# Mutational analysis of a nanobody interface with a DUF503 protein

The target is a DUF503 domain-containing protein from Chloroflexota.

Target sequence: MVIGACQITLHLPGCHSLKEKRQIVKSVVTRVRNQFSVAIAEVEELDRWQITKIGICYVSNDAQHAREVLDHARRYIEETRPDILITHAETEVFHW

Starting nanobody, numbered sequentially along the chain: QVQLQESGGGLVQAGGSLRLSCAASGRTSSINTMAWFRQTPGKEREFVAAIKLRIDKPLYADSVKGRLTISRGNAKNTVSLQMNVLKPDDTAVYYCAAQYTGFDVVSLYWGQGTQVTVSS

Modelled complex:
């Protein structure tokens, strides 16, 4: 069994309030979860308006497949949210 | 394996203008976004502006919107930051950054920075 995990740092330059940030993050999380059937949540920077960190994980029997699902999820965010900037992302696969 | 070279910094009076330029060289095929950050002593680097190269879409921090303009330069993998109506608060080291996209990683490459000083 493998667990793929990805952390993504997003800058939200157009975001002007914590309420607006929560709406943006909820939209991103919901769309990615539905599109890729991954577990996803905001994991850091919960109290900042213009930056957030999202964690994503995926359970698979194949490490390459897990990396591909996580890569597609990250690209989906980039492509569907042109108003958001990804400044860092990192993927790891754990064998369990 | 990406090098970034900034130019155009200097000293200017308040209300004046400067144009910064940044050129990327090396392994540039994986660069999707170029950006400017700035830093004053004792503070974290602050986002200023970015441009998403494939869609030619600029992004701006609120503090600079309407005064600073990011655009693609004439040469490939070059961006410019036109800085108008400069204020003493705009004094900082300005860093060019390039978003590198690999298979398992996205990160920023940084230039050495160029000093912008706005006198009152």
């Amino acid at each position: 069994m493998v667990i793929g995990a990805c952390q993504i740092t997003l800058h939200l330059p157009g975001c002007h309030s914590l309420k607006e940030k929560r709406q943006i993050v909820k939209s991103v999380v919901t769309r990615v979860r539905n599109q890729f059937s991954v577990a996803i949540a905001e994991v850091e920077e919960l109290d900042r308006w213009q930056i957030t960190k999202i964690g994503i994980c995926y359970v698979s029997n194949d490490a390459q497949h897990a990396r591909e699902v996580l890569d597609h999820a990250r690209r989906y965010i980039e492509e569907t949210r042109p108003d958001i900037l990804i400044t860092h992302a990192e993927t790891e696969v754990f064998h369990w | 394996q990406v090098q970034l070279q900034e130019s155009g910094g200097g000293l200017v009076q308040a209300g004046g203008s400067l144009r910064l330029s940044c050129a990327a060289s090396g392994r540039t095929s994986s660069i999707n976004t170029m950006a400017w950050f700035r830093q004053t002593p004792g503070k974290e680097r602050e986002f200023v502006a970015a441009i998403k190269l494939r869609i030619d879409k600029p992004l701006y921090a609120d503090s600079v919107k309407g005064r600073l303009t990011i655009s693609r330069g004439n040469a490939k993998n070059t961006v410019s930051l036109q800085m108008n109506v400069l204020k003493p608060d705009d004094t900082a080291v300005y860093y060019c950054a390039a978003q590198y996209t690999g298979f398992d990683v996205v990160s920023l490459y940084w230039g050495q920075g160029t000093q912008v000083t706005v006198s009152s």

All structures and binding effects described here are computed, and none has been measured.

## Trial 1: T33K

T33K replaces the binder's Thr33, a CDR1 residue resting against Leu85 on a target strand. We would expect this variant to bind far more weakly than its parent, the starting design. Lys33 exchanges the Leu85 contact for a salt bridge with target Glu78, while the binder's Lys52 loses its hydrogen bonds to the backbone of target Arg81 and Pro82. The new charge pair apparently cannot compensate, and the parent stands.

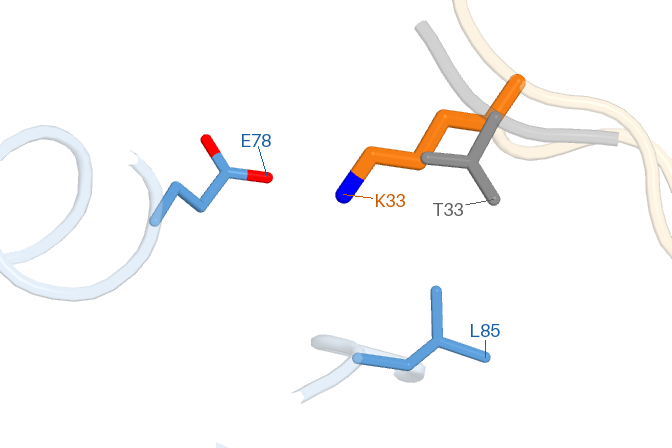
T33K is shown with the old side chain in gray, the new one in orange, and target Glu78 and Leu85 in blue. Each close-up shows one of several predicted models, with close polar atoms joined by dashes; the text follows the consensus of the predictions, so the two can differ.

## Trial 2: S30G, G102T and D104E

S30G in CDR1 and G102T in CDR3 alter residues without stable target contacts. D104E lengthens a CDR3 aspartate that forms a salt bridge with target Arg67 and meets target Thr91 through packing and a backbone hydrogen bond. Carrying these mutations, the binder is predicted to attach about as firmly as the parent, which is retained. Glu104 preserves the salt bridge and packing but loses the backbone bond, and Thr102 grazes target Arg74. Conserving the negative charge may explain the tolerance.

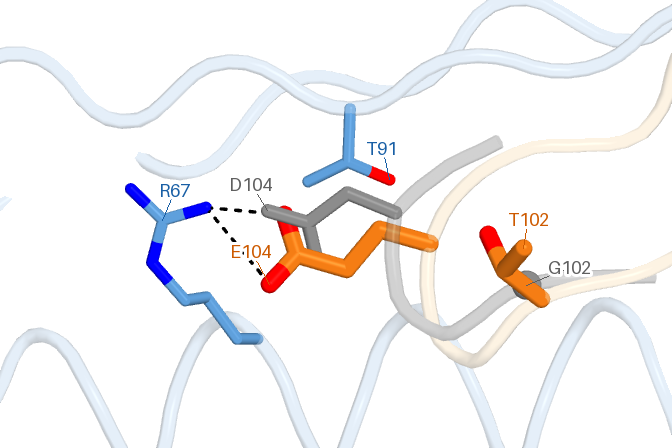
D104E and G102T are shown with target Arg67 and Thr91.

## Trial 3: F103M

F103M substitutes a flexible side chain for a CDR3 aromatic ring that lies against Arg67 on a target helix. The predicted effect on the interaction is favorable, and this variant becomes the parent. Met103 only brushes target Gln64 and Asp71, so its own contacts do not explain the gain. In the binder's framework, Glu44 gains a salt bridge with target Arg48 and Asp62 settles against target His16, but both changes also accompany the first two trials without an improvement.

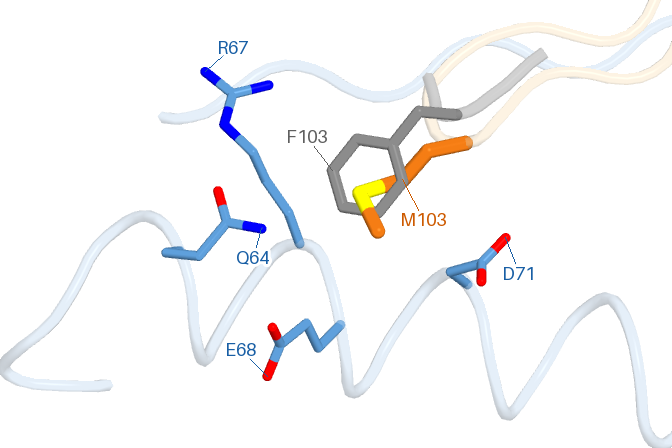
F103M is shown with target Gln64, Arg67, Glu68 and Asp71.

## Trial 4: G102S, D104G and L108K

Within CDR3, G102S alters a glycine that grazes target Arg74, D104G removes the side chain engaging target Arg67 and Thr91, and L108K replaces a leucine lying against target Thr87. Together they are predicted to leave a much weaker binder, and the parent is kept. No reliable bound arrangement emerges. Losing the salt bridge and loosening the backbone with glycine are plausible causes, although no mutation is isolated.

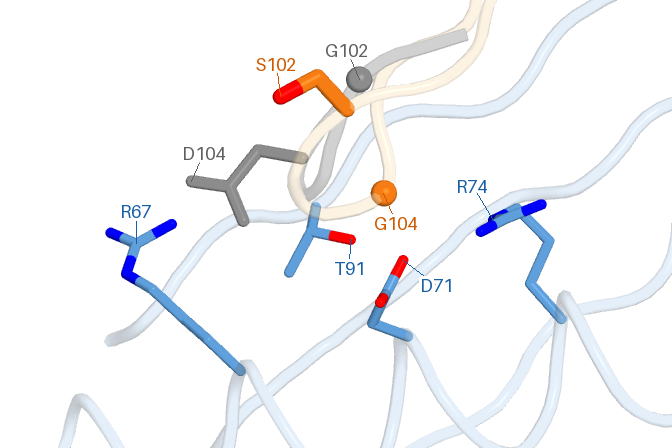
D104G and G102S are shown with target Arg67, Asp71, Arg74 and Thr91.

## Trial 5: D104G and L108D

D104G again removes the partner of target Arg67 and Thr91, while L108D puts an acid in place of the leucine beside target Thr87. The computed effect on binding is severely detrimental, and neither is adopted. Once more the binder cannot be placed with confidence. Both this trial and the last combine Gly104 with a charge at position 108, so either feature could be responsible.

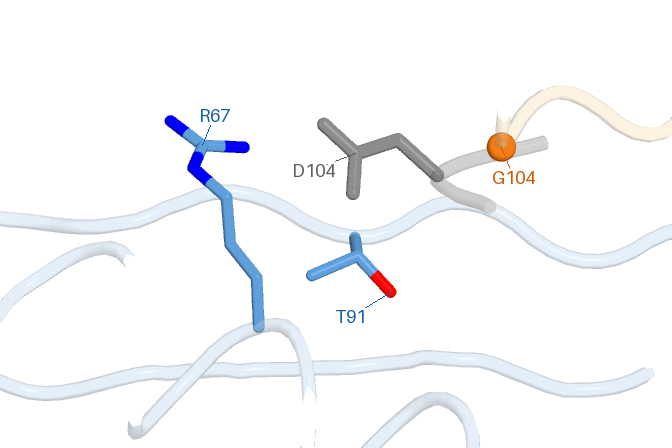
D104G is shown near target Arg67 and Thr91, with the variant laid onto the parent's pose.

## Trial 6: V106Y

V106Y enlarges a CDR3 valine that nestles among target Arg74, Ile86 and Ala89, its backbone hydrogen-bonded to His88 and Ala89. We would expect binding far weaker than the parent's, so valine stays. Of these interactions, Tyr106 retains only the packing with Ala89. The ring probably suits this junction of helix and strand less well than a compact, branched side chain.

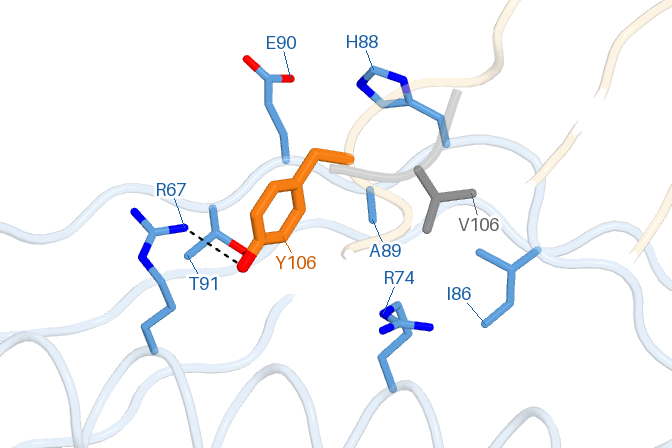
V106Y is shown with target Arg67, Arg74, Ile86 and His88 through Thr91.

## Trial 7: T33A, K57Y and T101V

T33A shortens the residue against target Leu85, K57Y replaces a CDR2 lysine resting on target Pro82, and T101V removes the hydroxyl from a CDR3 residue that brushes target Arg74. With all three, the binder is predicted to attach more firmly, and it becomes the parent. Tyr57 lies on Pro82, Ala33 skims Leu85, and Val101 lightly touches target Arg74 and Arg75. New hydrogen bonds join the binder's Gln99 to target Glu78 and its Gly102 backbone to Arg74. These may contribute, but no single mutation can be credited.

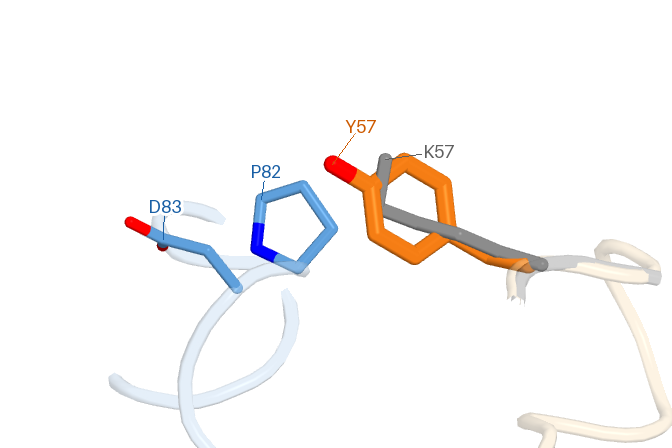
K57Y is shown with target Pro82 and Asp83.

## Trial 8: Y57R and L59Y

Y57R replaces the ring on target Pro82, and L59Y enlarges a CDR2 leucine seated against the target loop residues Pro13 and Asp83. The pair is computed to be strongly unfavorable for binding and is not kept. Arg57 still meets Pro82, while Tyr59 contacts target Pro13, Ile84 and Leu85 and hydrogen-bonds to the Ile84 backbone. The binder's Lys52 gains target Glu78 but loses its bond to the Pro82 backbone, suggesting that added bulk disturbs the seating of CDR2.

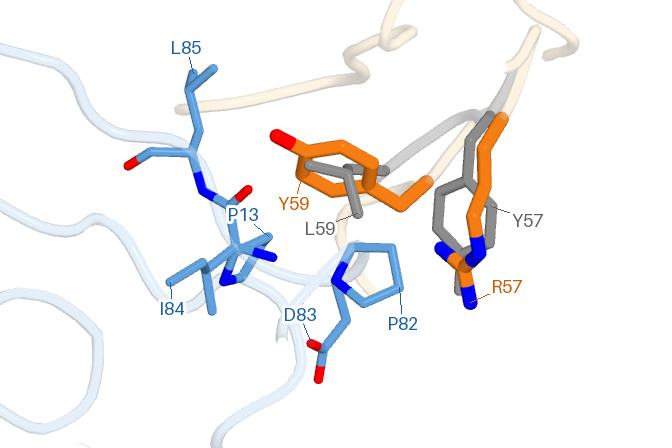
L59Y and Y57R are shown with target Pro13 and Pro82 through Leu85.

## Trial 9: L59W and G102L

L59W enlarges the leucine against target Pro13 and Asp83, and G102L adds a side chain where the binder's backbone bonds to target Arg74. The mutations leave a much weaker predicted binder, so the parent remains. Trp59 contacts target Asp83 and Leu85 and bonds to the Asp83 backbone, whereas Leu102 has no lasting contact. The binder's Lys52 and Asp104 lose their bonds to the backbone of target Ile84 and Thr91, respectively. Either bulky substitution could be displacing these anchors.

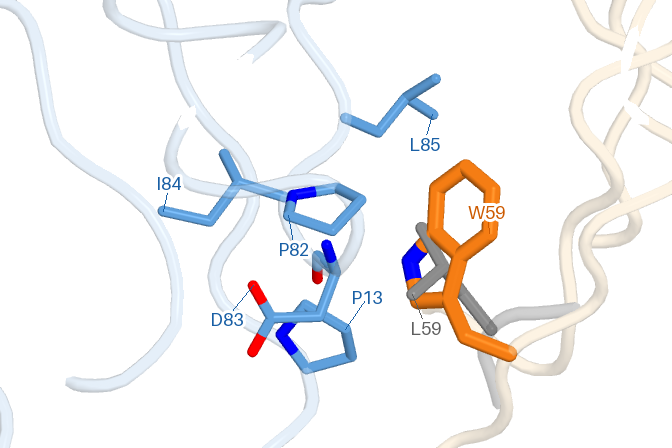
L59W is shown with target Pro13 and Pro82 through Leu85.

## Trial 10: V105I and V106Y

V105I extends a CDR3 valine that skims target Ala89, and V106Y replaces its neighbor among target Arg74, Ile86 and Ala89. The modelled effect on binding is detrimental, and both valines stay. Ile105 lightly touches target Ala89 and Glu90. Tyr106 this time preserves the valine's contacts and adds target His88, while the backbone bond to Arg74 passes from the binder's Gly102 to Met103. The contacts offer no clear explanation, although accommodating the ring may strain CDR3.

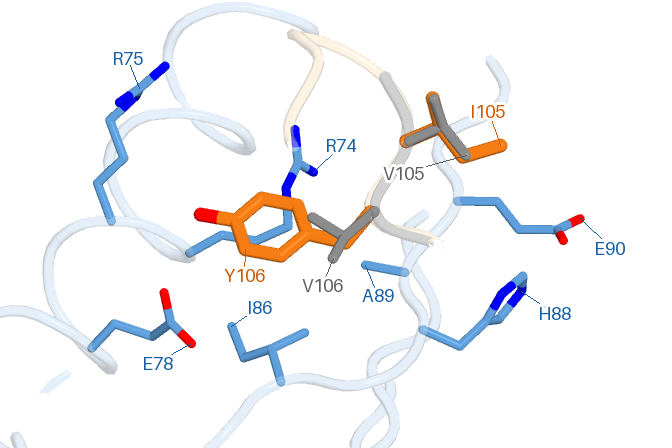
V106Y and V105I are shown with target residues including Arg74, Ile86, His88, Ala89 and Glu90.

## Trial 11: L59G and V105T

L59G deletes the side chain against target Pro13 and Asp83, and V105T adds polarity at a marginal contact with target Ala89. Carrying both, the binder is expected to attach far less firmly, and the parent is retained. Gly59 scarcely reaches Pro13, Thr105 stays peripheral, and the binder's Gly102 loses its bond to target Arg74. The space vacated by leucine is the likelier cause, though its effect is not isolated.

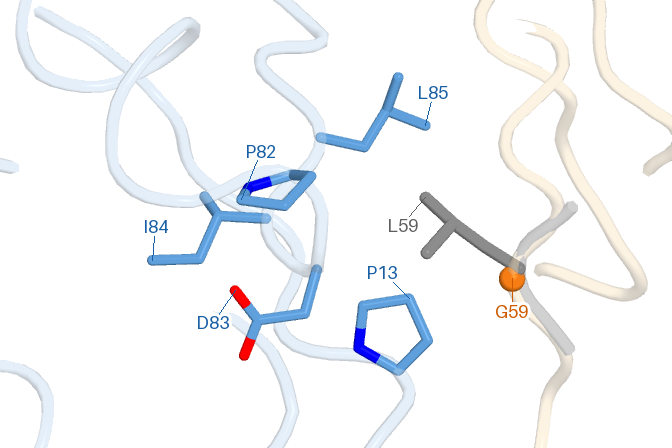
L59G is shown with target Pro13 and Pro82 through Leu85.

## Trial 12: Y57K and S107V

Y57K returns lysine to the contact with target Pro82, and S107V replaces a CDR3 serine that grazes target Thr87. The prediction is essentially no effect on binding, and the parent is unchanged. Lys57 still rests on Pro82, and Val107 only brushes target Thr87 and His88. Lysine's methylene chain may cover the proline about as well as a ring does, which cautions against attributing the gain in trial 7 to tyrosine alone.

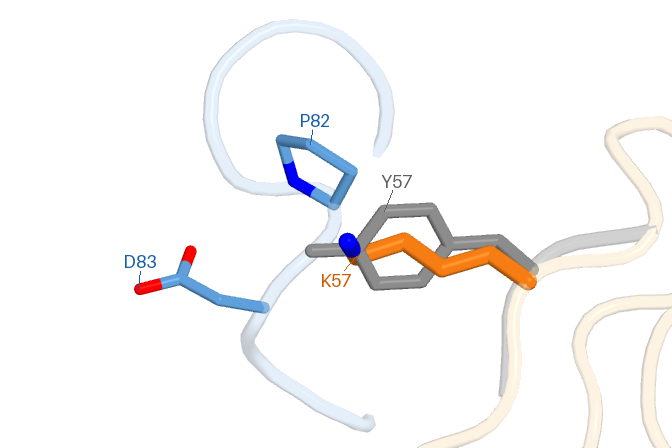
Y57K is shown with target Pro82 and Asp83.

## Trial 13: Y57V and V106A

Y57V shortens the side chain on target Pro82, and V106A trims the one among target Arg74, Ile86 and Ala89. We would expect much weaker binding than the parent's, and neither is carried forward. Val57 hardly reaches Pro82, while Ala106 keeps its packing and backbone bond with Ala89 but loses Arg74 and Ile86. Backbone pairing seemingly cannot make up for reduced nonpolar contact at one or both sites.

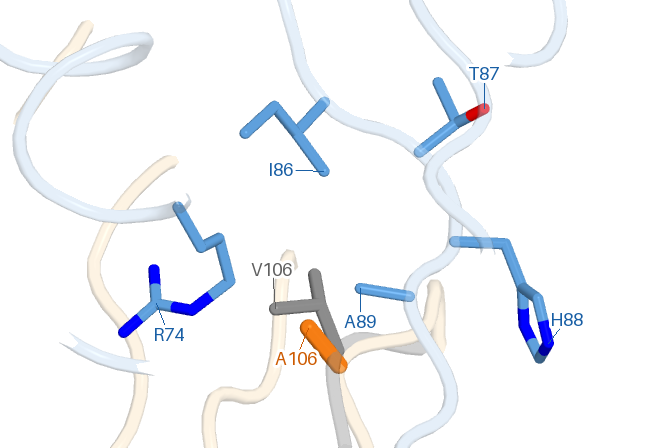
V106A is shown with target Arg74 and Ile86 through Ala89.

## Trial 14: L59G and L108Y

L59G removes the leucine against target Pro13 and Asp83, while L108Y makes the contact with target Thr87 aromatic. The pair is predicted to leave a far weaker binder, so the parent stands. Tyr108 maintains the Thr87 contact, but Gly59 makes no persistent contact. Since Gly59 accompanies a large loss with two different companion mutations, the missing leucine is the probable common cause.

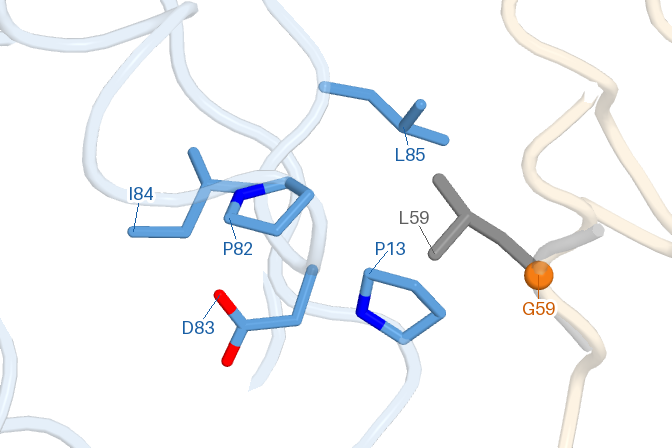
L59G is shown beside target Pro13 and Pro82 through Leu85.

## Trial 15: Q99R and G102T

Q99R replaces a CDR3 glutamine hydrogen-bonded to target Glu78 and the Ile86 backbone, and G102T alters the glycine whose backbone bonds to target Arg74. The computed effect on binding is favorable, and the variant becomes the parent. Arg99 forms a salt bridge with Glu78 while preserving the Ile86 bond, and Thr102 keeps the bond to Arg74. The binder's Lys52 also pairs with Glu78, and its Ala50 and Leu59 close against target Leu85. Adding charge complementarity while retaining these hydrogen bonds plausibly explains the gain, although Q99R is not tested alone.

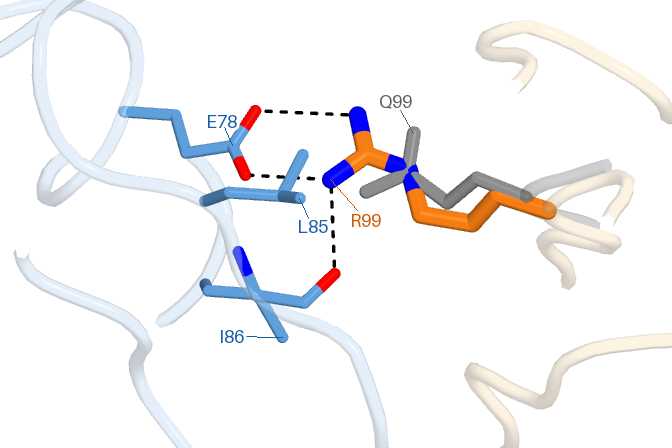
Q99R is shown with target Glu78, Leu85 and Ile86.

## Trial 16: T102Y

T102Y puts a ring on the residue whose backbone bonds to target Arg74. Carrying it, the binder is predicted to attach less firmly, so threonine stays. Tyr102 finds no stable partner, and the adjacent Met103 loses the packing it has in this parent with target Arg67, Glu68 and Asp71. As with leucine in trial 9, a large side chain here appears to alter how CDR3 meets the helix.

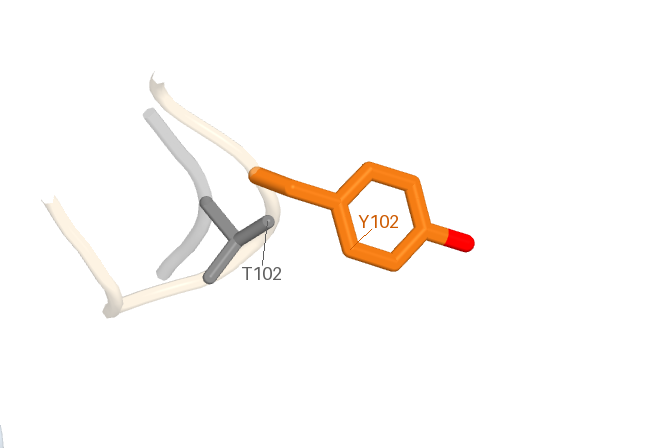
T102Y is shown, with no target residue near enough to be drawn.

## Trial 17: Y57F, T102L and D104S

Y57F removes the hydroxyl from the ring on target Pro82, T102L enlarges the residue bonded to target Arg74, and D104S neutralizes the partner of target Arg67 and Thr91. The combination is predicted to be unfavorable for binding and is not adopted. Phe57 keeps its contact, Leu102 disengages, and Ser104 exchanges its former partners for a hydrogen bond with target Asp71. The lost salt bridge and the bulk at position 102 are both plausible contributors.

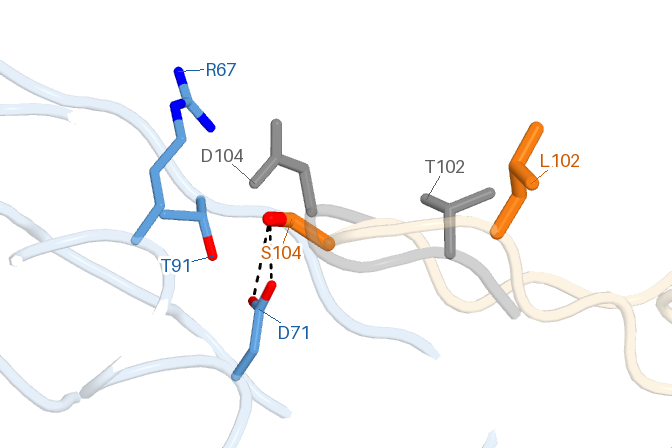
D104S and T102L are shown with target Arg67, Asp71 and Thr91.

## Trial 18: Y57F, L59D and R99H

Y57F alters the ring on target Pro82, L59D replaces the leucine now against target Asp83 and Leu85, and R99H shortens the residue linking target Glu78 and Ile86. These mutations are expected to leave a much weaker binder, and the parent is kept. The modelled complex is too uncertain for contacts to be assigned. Asp59 could repel Asp83, and a mostly neutral histidine would probably pair poorly with Glu78.

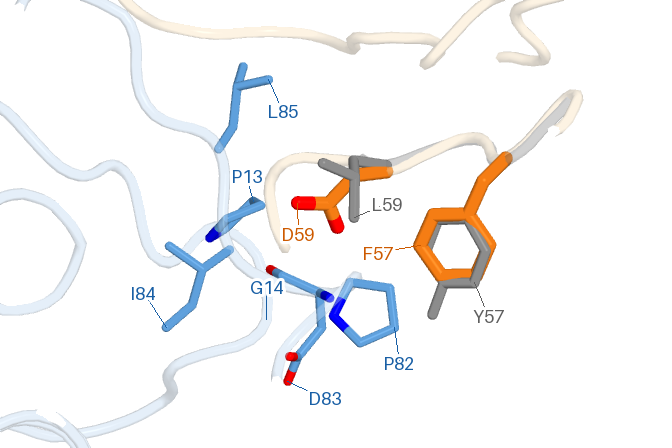
L59D and Y57F are shown near target Pro13, Gly14 and Pro82 through Leu85, with the variant laid onto the parent's pose.

## Trial 19: L59Y and D104S

L59Y enlarges the leucine against target Asp83 and Leu85, and D104S removes the acid engaging target Arg67 and Thr91. The predicted effect on binding is strongly detrimental, and the parent remains. Tyr59 contacts target Pro82 and Asp83 and bonds to the Pro82 backbone, while the binder's Lys52 loses its bonds to target Pro82 and Ile84. Ser104 retains only the backbone bond with Thr91. Crowding in CDR2 probably compounds the loss of the salt bridge.

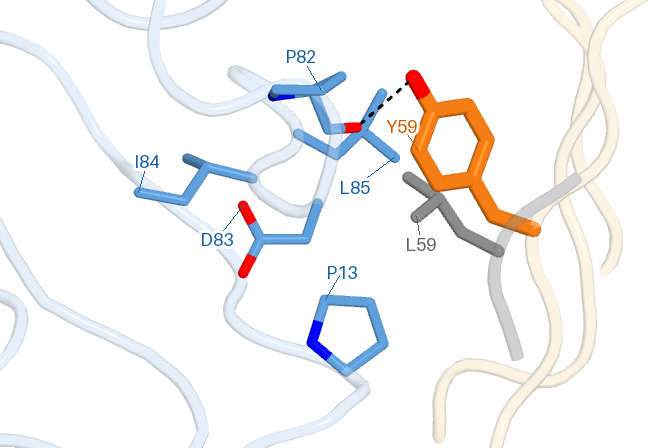
L59Y is shown with target Pro13 and Pro82 through Leu85.

## The final design and the target's preferences

The best design is the variant from trial 15, which is predicted to bind far more strongly than the starting nanobody. It carries T33A, K57Y, Q99R, T101V, G102T and F103M.

Final sequence: QVQLQESGGGLVQAGGSLRLSCAASGRTSSINAMAWFRQTPGKEREFVAAIKLRIDYPLYADSVKGRLTISRGNAKNTVSLQMNVLKPDDTAVYYCAARYVTMDVVSLYWGQGTQVTVSS

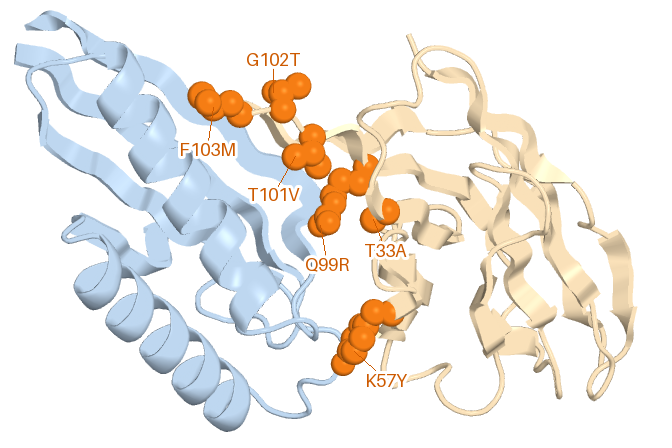
The final complex is shown with the target in pale blue, the binder in pale orange, and side chains that differ from the start as orange spheres.

The predictions favor a CDR3 whose backbone pairs with the target strand at Ala89 and Thr91, supported by complementary charges: an acid at binder position 104 for target Arg67, and arginine at 99 for target Glu78. In CDR2, Lys52 also pairs with Glu78 and bonds to the backbone of target Pro82 and Ile84. The binder's framework extends the interface, with Phe47 covering target Pro13 and Leu85.

Hydrophobic side chains are favored when their size fits, particularly leucine at binder position 59 and valine at 106. Every variant that replaces either has weaker predicted binding, although most carry other mutations too. Methionine is preferred to phenylalanine at 103, position 57 appears to accept tyrosine or lysine against target Pro82, and position 102 accepts glycine or threonine.

The predictions argue against lysine at binder position 33, aromatic rings at 59 or 106, and bulky residues at 102. On the evidence of combined mutations only, they also disfavor glycine or aspartate at 59, alanine at 106, loss of the acid at 104, and a charge at 108. New contacts with this target seldom appear to repay the disruption of existing packing and backbone hydrogen bonds.